User: The target is cell division protein ZapA, from Alphaproteobacteria.

Target sequence: MTDKNLPAFEGIGQVEVDFLGQRIVIGCIEGEEEKTLRLAKRFEIDAGEVTKAVSAEIEPIQAMLMAGILTYEQLEEAEAGHGNGVD

Starting minibinder: SSLTIDYVIKTIEFFKGTTERAIKEDKNISKETLFLYELFISQYNTLLDFLYKQKKKGIEDQEILDLIFFIAQLVPNAFDLADEKDKKNQ

In silico complex, binder last:
């Protein structure tokens, strides 16, 4: 297991996550491990839906890229949602 | 104890720099790995552009910060898995 090269920051813990068949270690604020697990599960479901639509085995790197694409969509949606104050 | 936008920015800048160094220092990098690393750098730049804009507006949406922090860590894990395969293939 690597330290994942996070910048030094007091209060950072770790949690193991199963993500699309890969066991990974994710840094999180100590005491927020459950929140991190919920985030991982949410994105695993979204990425899994894309994986099923492709009907192909996906390498870990490709799965991470697809999760990144889903993140862009969520950022755009959140930006629009926060646009109640359309600045 | 919550993530700050500054810490998330620093984390992504660090991961971006690490990815850039991996490209520069790996003389035997495959075309496929190079393509993925460049896509990761592009993703990091997009996330940073978003975060810089939020910081300029004084916005710190904790739910978004948690999301970005999780996603940004997927790339280092992909590096570990790819590096493991390369070692076994040699």
């Amino acid at each position: 297991m690597t330290d994942k090269n996070l910048p030094a920051f007091e209060g950072i813990g770790q949690v193991e996550v199963d993500f699309l068949g890969q066991r990974i270690v994710i840094g999180c604020i100590e005491g927020e491990e459950e929140k991190t697990l919920r985030l991982a599960k949410r994105f695993e479901i979204d990425a899994g839906e894309v994986t099923k639509a492709v009907s192909a085995e996906i390498e870990p790197i490709q799965a991470m890229l697809m999760a990144g694409i889903l993140t862009y969509e969520q950022l755009e949606e959140a930006e629009a949602g926060h646009g109640n104050g359309v600045d | 104890s919550s993530l700050t936008i500054d810490y998330v920015i620093k984390t992504i800048e660090f991961f971006k720099g690490t990815t850039e160094r991996a490209i520069k220092e790996d003389k035997n990098i495959s075309k496929e790995t190079l393509f993925l690393y460049e896509l990761f750098i592009s993703q990091y730049n997009t996330l940073l552009d978003f975060l810089y804009k939020q910081k300029k507006k004084g916005i710190e949406d904790q739910e978004i910060l948690d999301l970005i922090f999780f996603i940004a860590q997927l790339v280092p894990n992909a590096f570990d898995l790819a590096d493991e395969k390369d070692k076994k293939n040699q």

All structures and outcomes here are computed predictions, unconfirmed by experiment.

The first round is Y7V. Binder Tyr7, in helix 1, lies against target Pro7, Phe9 and Ile12 and hydrogen-bonds to the Pro7 backbone. Predict the effect on complex formation.

Expert: Complex formation is predicted to be disfavoured, so the start remains the working design. The variant cannot be placed reliably. Valine is probably too short to cover the patch that the ring reaches.

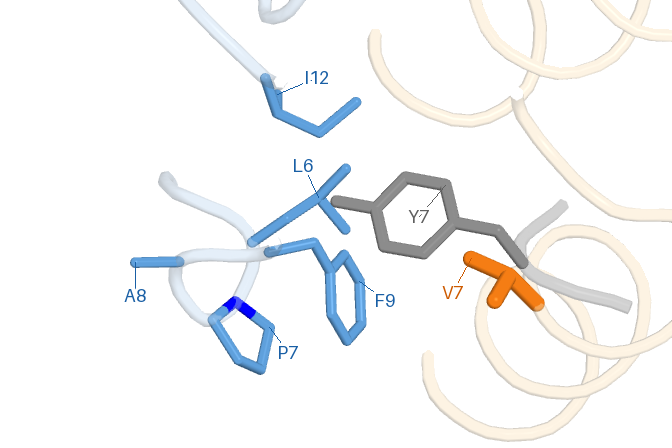
Y7V near target Pro7, Phe9 and Ile12, with the old side chain gray, the new one orange and target residues blue. Each close-up shows one of several predicted models, with close polar atoms joined by dashes; the text counts only contacts that most of the models share.

User: Binder Gln54, in helix 2, grazes target Glu79, while Phe70, in helix 3, sits among target Phe19, Ile26, Ala40 and Phe43. Does Q54H with F70Y improve affinity?

Expert: No, predicted affinity drops sharply, and neither replacement is kept. No dependable pose emerges. Burying a hydroxyl among nonpolar side chains may be costly, though His54 could also contribute.

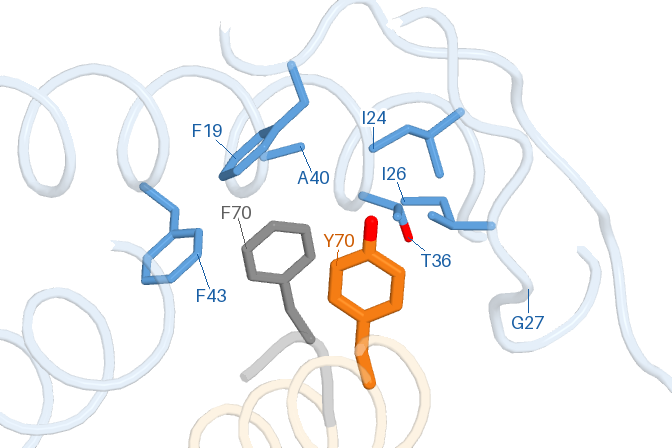
F70Y among target Phe19, Ile26, Ala40 and Phe43.

User: Binder Ile71, in helix 3, touches target Phe43, Gly68 and Thr71. Does I71H weaken or strengthen binding?

Expert: It strengthens predicted binding and joins the working design. His71 retains those neighbours and adds target Tyr72. A flat, polar ring plausibly suits this mix of aromatic and hydroxyl groups.

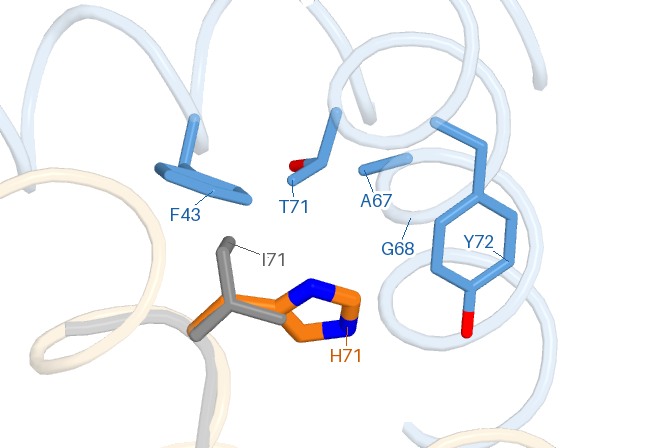
I71H beside target Phe43, Gly68, Thr71 and Tyr72.

User: In helix 3, binder Phe70 now contacts target Ile26, Thr36, Leu39, Ala40 and Phe43, and Leu74 meets target Phe19, Phe43 and Met64. Label F70H with L74S as gain, loss or neutral.

Expert: A large predicted loss, so the working design stands. The binding geometry becomes uncertain. Both replacements put smaller, more polar groups against a hydrophobic surface, a likely cost that cannot be divided between them.

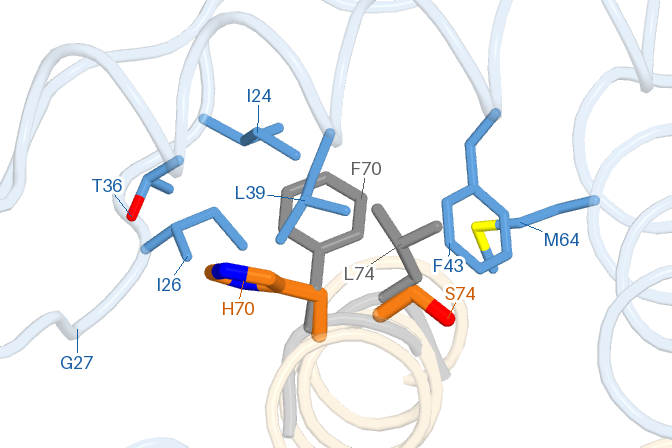
F70H and L74S laid onto the earlier design's pose, near target Ile26, Leu39, Phe43 and Met64.

User: Binder Phe50, in helix 2, rests on target Leu75, and Leu67, in helix 3, on target Phe43, Thr71 and Gln74. Does the variant with F50M and L67F bind less well than the working design?

Expert: Yes, far less well in the prediction, and it is set aside. There is no trustworthy pose to inspect. Losing a ring at 50, crowding one in at 67, or both could be responsible.

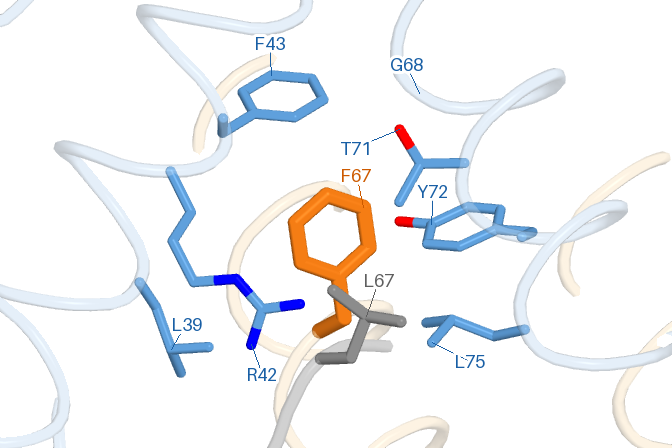
L67F near target Leu39, Phe43, Thr71 and Leu75.

User: In helix 3, binder Pro76 touches target Lys4, while Asp83 has no consistent target partner. Characterise the effect of P76H with D83K.

Expert: Strongly favourable: predicted binding improves greatly, and both are carried forward. His76 still touches target Lys4, and Lys83 has no regular partner. Elsewhere, binder Phe40 gains target Ile61, binder Ala78 gains target Met64, and binder Asn77 hydrogen-bonds to the target Val25 backbone. Removing a proline may let the helix settle better, but neither replacement is tested alone.

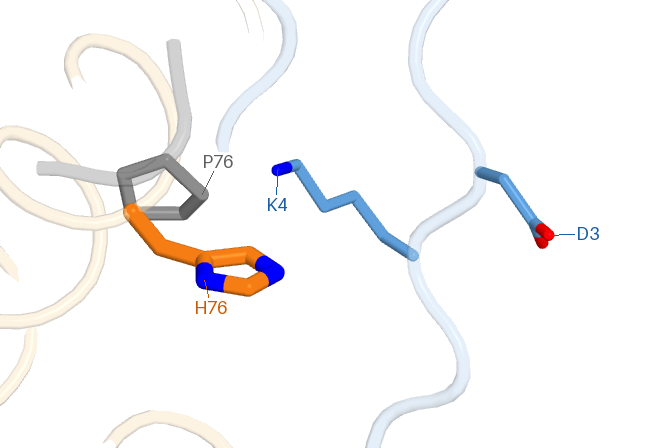
P76H beside target Asp3 and Lys4.

User: Binder Lys57, in helix 2, makes no lasting contact with the target. Predict the effect of K57Y on complex formation.

Expert: It is predicted to leave complex formation essentially unaffected, and Lys57 stays. Tyrosine finds no stable partner either, suggesting that this position lies outside the interface.

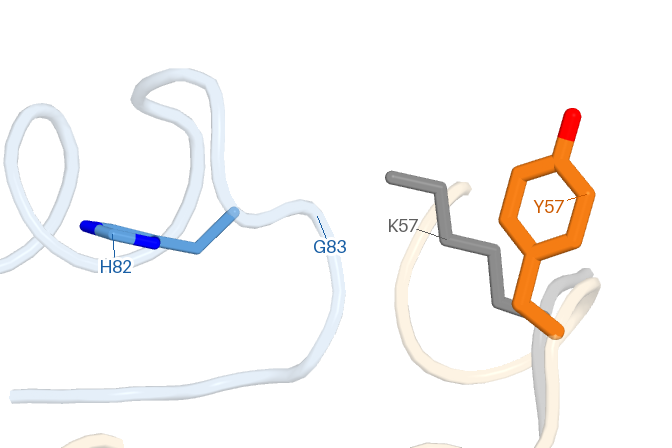
K57Y with target His82 and Gly83.

User: Binder Ser2, in the opening loop, brushes target Phe9 and Ile29, and Leu81, in helix 3, lies against target Ile61 and Met64. Does S2Y with L81W improve affinity?

Expert: No, modelled affinity falls steeply, and both are discarded. Tyr2 rests on target Ile29, while Trp81 meets target Glu59, Pro60 and Ile61 but leaves Met64. Binder Gln43 also loses its hydrogen bond to the target Leu65 backbone. The bulky indole may shift the binder, though Tyr2 cannot be cleared.

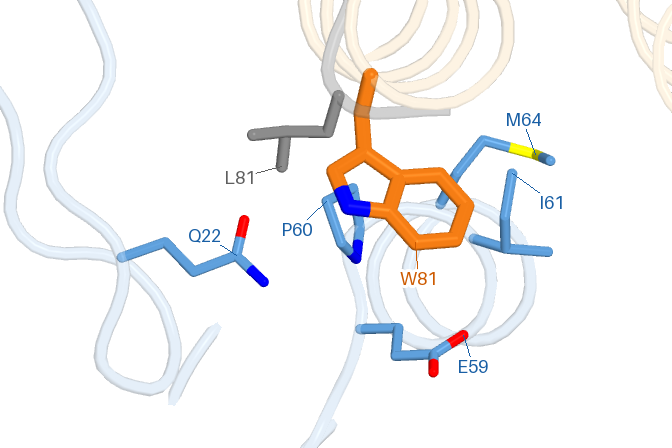
L81W near target Glu59, Pro60, Ile61 and Met64.

User: In helix 3, binder Ile64 contacts target Gln74, and binder Leu74 contacts target Phe19 and Met64. Does I64Y with L74F weaken or strengthen binding?

Expert: It greatly weakens predicted binding, so neither is kept. Tyr64 only skims target Leu75. Phe74 adds target Ile24, Ile26 and Phe43, while binder Leu67 trades target Phe43 for Thr71. More contacts need not mean a better fit: the ring at 74 may crowd its neighbours, or the looser packing at 64 may matter.

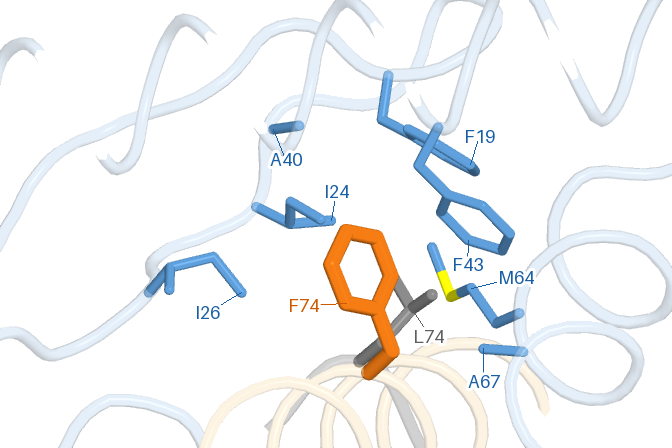
L74F among target Phe19, Ile24, Ile26, Phe43 and Met64.

User: Binder Leu47, in helix 2, lightly contacts target Thr71 and Leu75. Label L47H as gain, loss or neutral.

Expert: A predicted loss, so Leu47 stays. His47 lies against target Tyr72, which also gains a hydrogen bond from binder Gln43. However, binder His71 loses its packing on target Thr71 and Tyr72 and its hydrogen bond to Thr71. The two histidines may compete for one site.

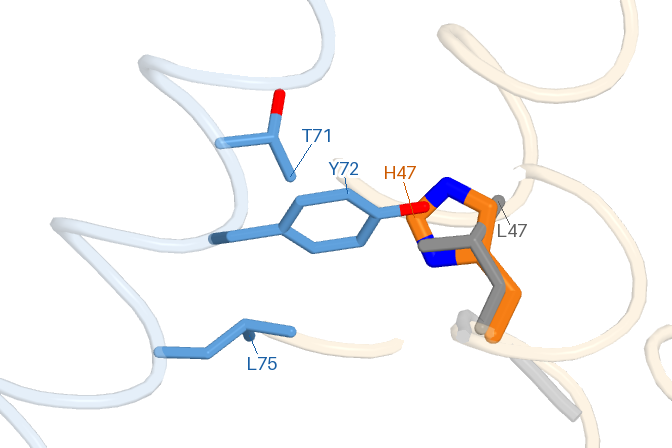
L47H beside target Thr71, Tyr72 and Leu75.

User: Binder Leu67 now touches target Leu39, Phe43 and Gln74. Does the L67I variant bind less well than the working design?

Expert: No, it is expected to bind about as well, and Leu67 is retained. Ile67 keeps target Phe43 and Gln74 and exchanges Leu39 for Thr71. A similarly sized aliphatic group apparently serves equally.

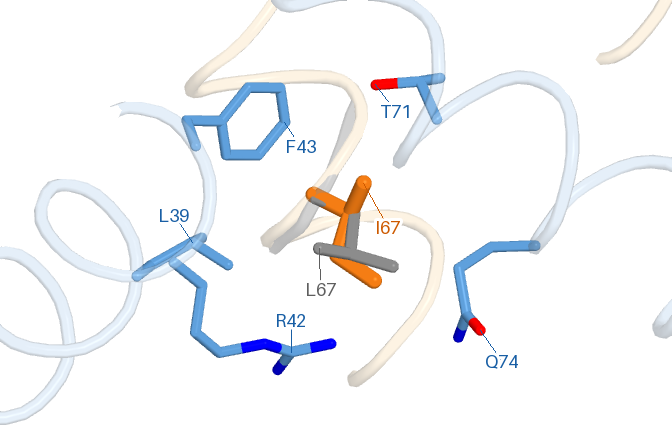
L67I near target Leu39, Phe43, Thr71 and Gln74.

User: Binder Leu81 sits against target Ile61 and Met64. Characterise the effect of L81K.

Expert: Very unfavourable: predicted binding suffers badly, and leucine stays. Lys81 holds only target Ile61, and binder Asn77 loses its hydrogen bond to the target Val25 backbone. A flexible, charged side chain probably covers this nonpolar patch poorly.

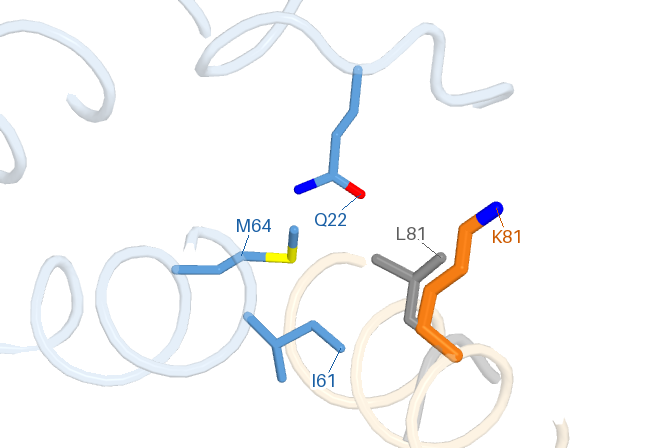
L81K beside target Gln22, Ile61 and Met64.

User: In helix 3, binder Phe69 grazes target Ile12, Gly27 and Cys28, and Leu74 meets target Phe19 and Met64. Predict the effect of F69V with L74P on complex formation.

Expert: Complex formation is predicted to be strongly disfavoured, and the pair is dropped. The binder finds no convincing placement. Proline likely disturbs the helix and removes hydrophobic bulk, although shrinking Phe69 may add to the cost.

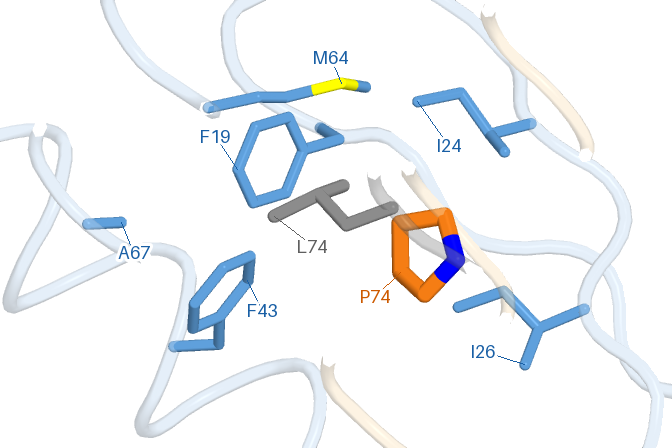
L74P near target Phe19, Phe43 and Met64.

User: Binder Tyr7 touches target Pro7 and Phe9 and hydrogen-bonds to the Pro7 backbone. Binder Phe40, in helix 2, contacts target Ile61 and Leu65. Does Y7F with F40I improve affinity?

Expert: Yes, predicted affinity improves, and both enter the working design. Phe7 lies on target Phe9 and Ile12, and Ile40 keeps target Leu65. Binder Gln43 gains a hydrogen bond to target Tyr72, and binder Leu67 and Ala78 reach target Thr71 and Leu65, respectively. Alongside Y7V, this suggests that the ring matters more than the hydroxyl, though the gain could come from either replacement.

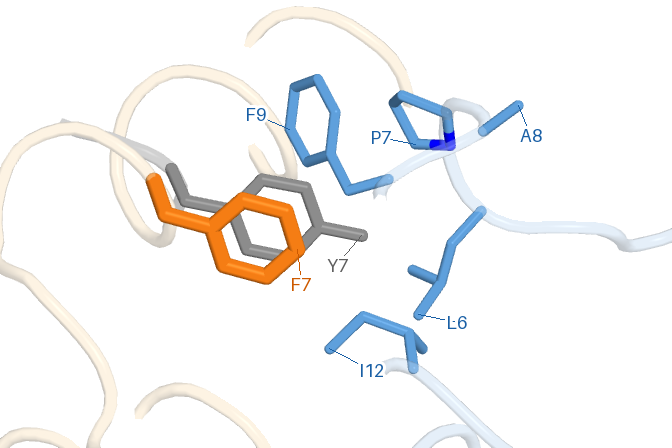
Y7F near target Pro7, Phe9 and Ile12.

User: Binder Ser2 brushes target Ile29, while Phe50 spans target Leu75, Ala78 and Glu79. Does S2I with F50L weaken or strengthen binding?

Expert: It weakens computed binding, and neither is kept. Ile2 has no persistent contact, Leu50 only skims target Leu75 and Glu79, and binder Gln43 loses its bond to target Tyr72. Reduced coverage at 50 is a plausible cause, but it is not isolated.

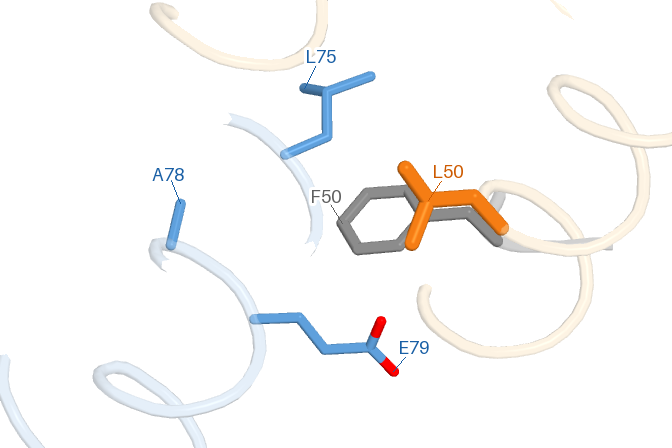
F50L beside target Leu75, Ala78 and Glu79.

User: Binder Leu81 now contacts target Gln22, Ile61 and Met64. Label L81N as gain, loss or neutral.

Expert: A predicted loss, so Leu81 remains. Asn81 keeps only target Ile61. Binder Leu74 also loses target Phe43, and binder Gln43 its bond to target Tyr72. Like tryptophan and lysine, asparagine gives up target Met64, suggesting that both leucine's shape and its nonpolar character count.

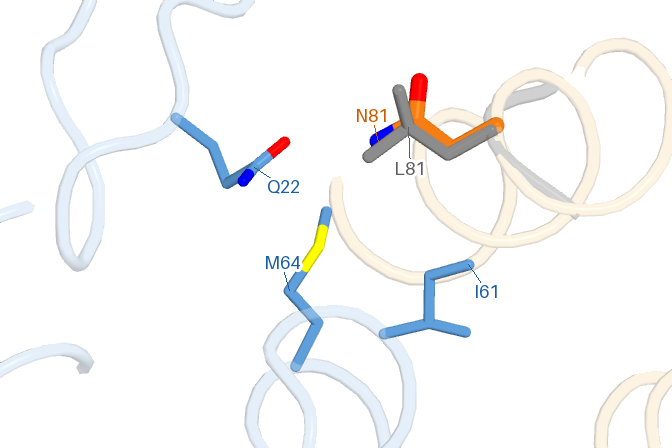
L81N beside target Gln22, Ile61 and Met64.

User: Which design is best overall?

Expert: The one carrying Y7F, F40I, I71H, P76H and D83K. It is predicted to bind far better than the start, with a confidently modelled interface.

Its sequence: SSLTIDFVIKTIEFFKGTTERAIKEDKNISKETLFLYELIISQYNTLLDFLYKQKKKGIEDQEILDLIFFHAQLVHNAFDLAKEKDKKNQ

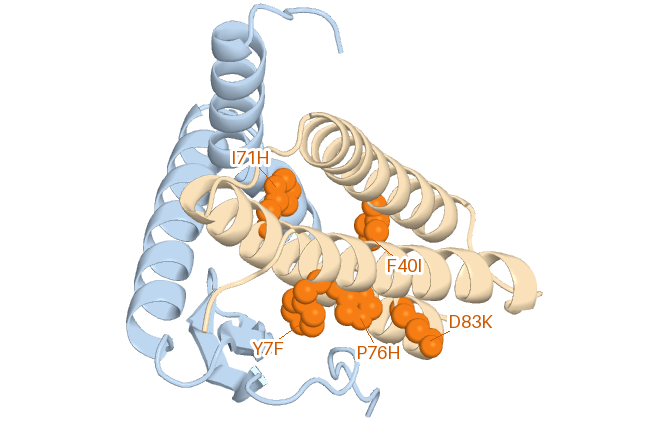
The whole final complex, with the target pale blue, the binder pale orange and side chains that differ from the start as orange spheres.

User: What does this target want from a binder?

Expert: The predictions favour a closely fitted hydrophobic face on binder helix 3: phenylalanine at 70 against target Ile26, Leu39 and Phe43, leucine at 74 against target Phe19 and Met64, leucine at 81 against target Ile61 and Met64, and leucine or isoleucine at 67. On the other helices, they favour aromatic rings at 7 and 50, covering target Phe9 and Leu75, respectively, and accept isoleucine at 40.

Polar groups suit places with partners: binder His71 with target Thr71, binder Gln43 with target Tyr72, and binder Gln73 and Asn77 with the target strand's backbone at Gly27 and Val25. Binder His76 and Lys83 are favoured as a pair.

The predictions argue against valine at 7, histidine at 47 beside His71, and polar residues at 81. Less certainly, because the evidence comes from paired replacements, they discourage proline in helix 3, added polarity at 70 or 74, and bulky rings at 67, 74 or 81.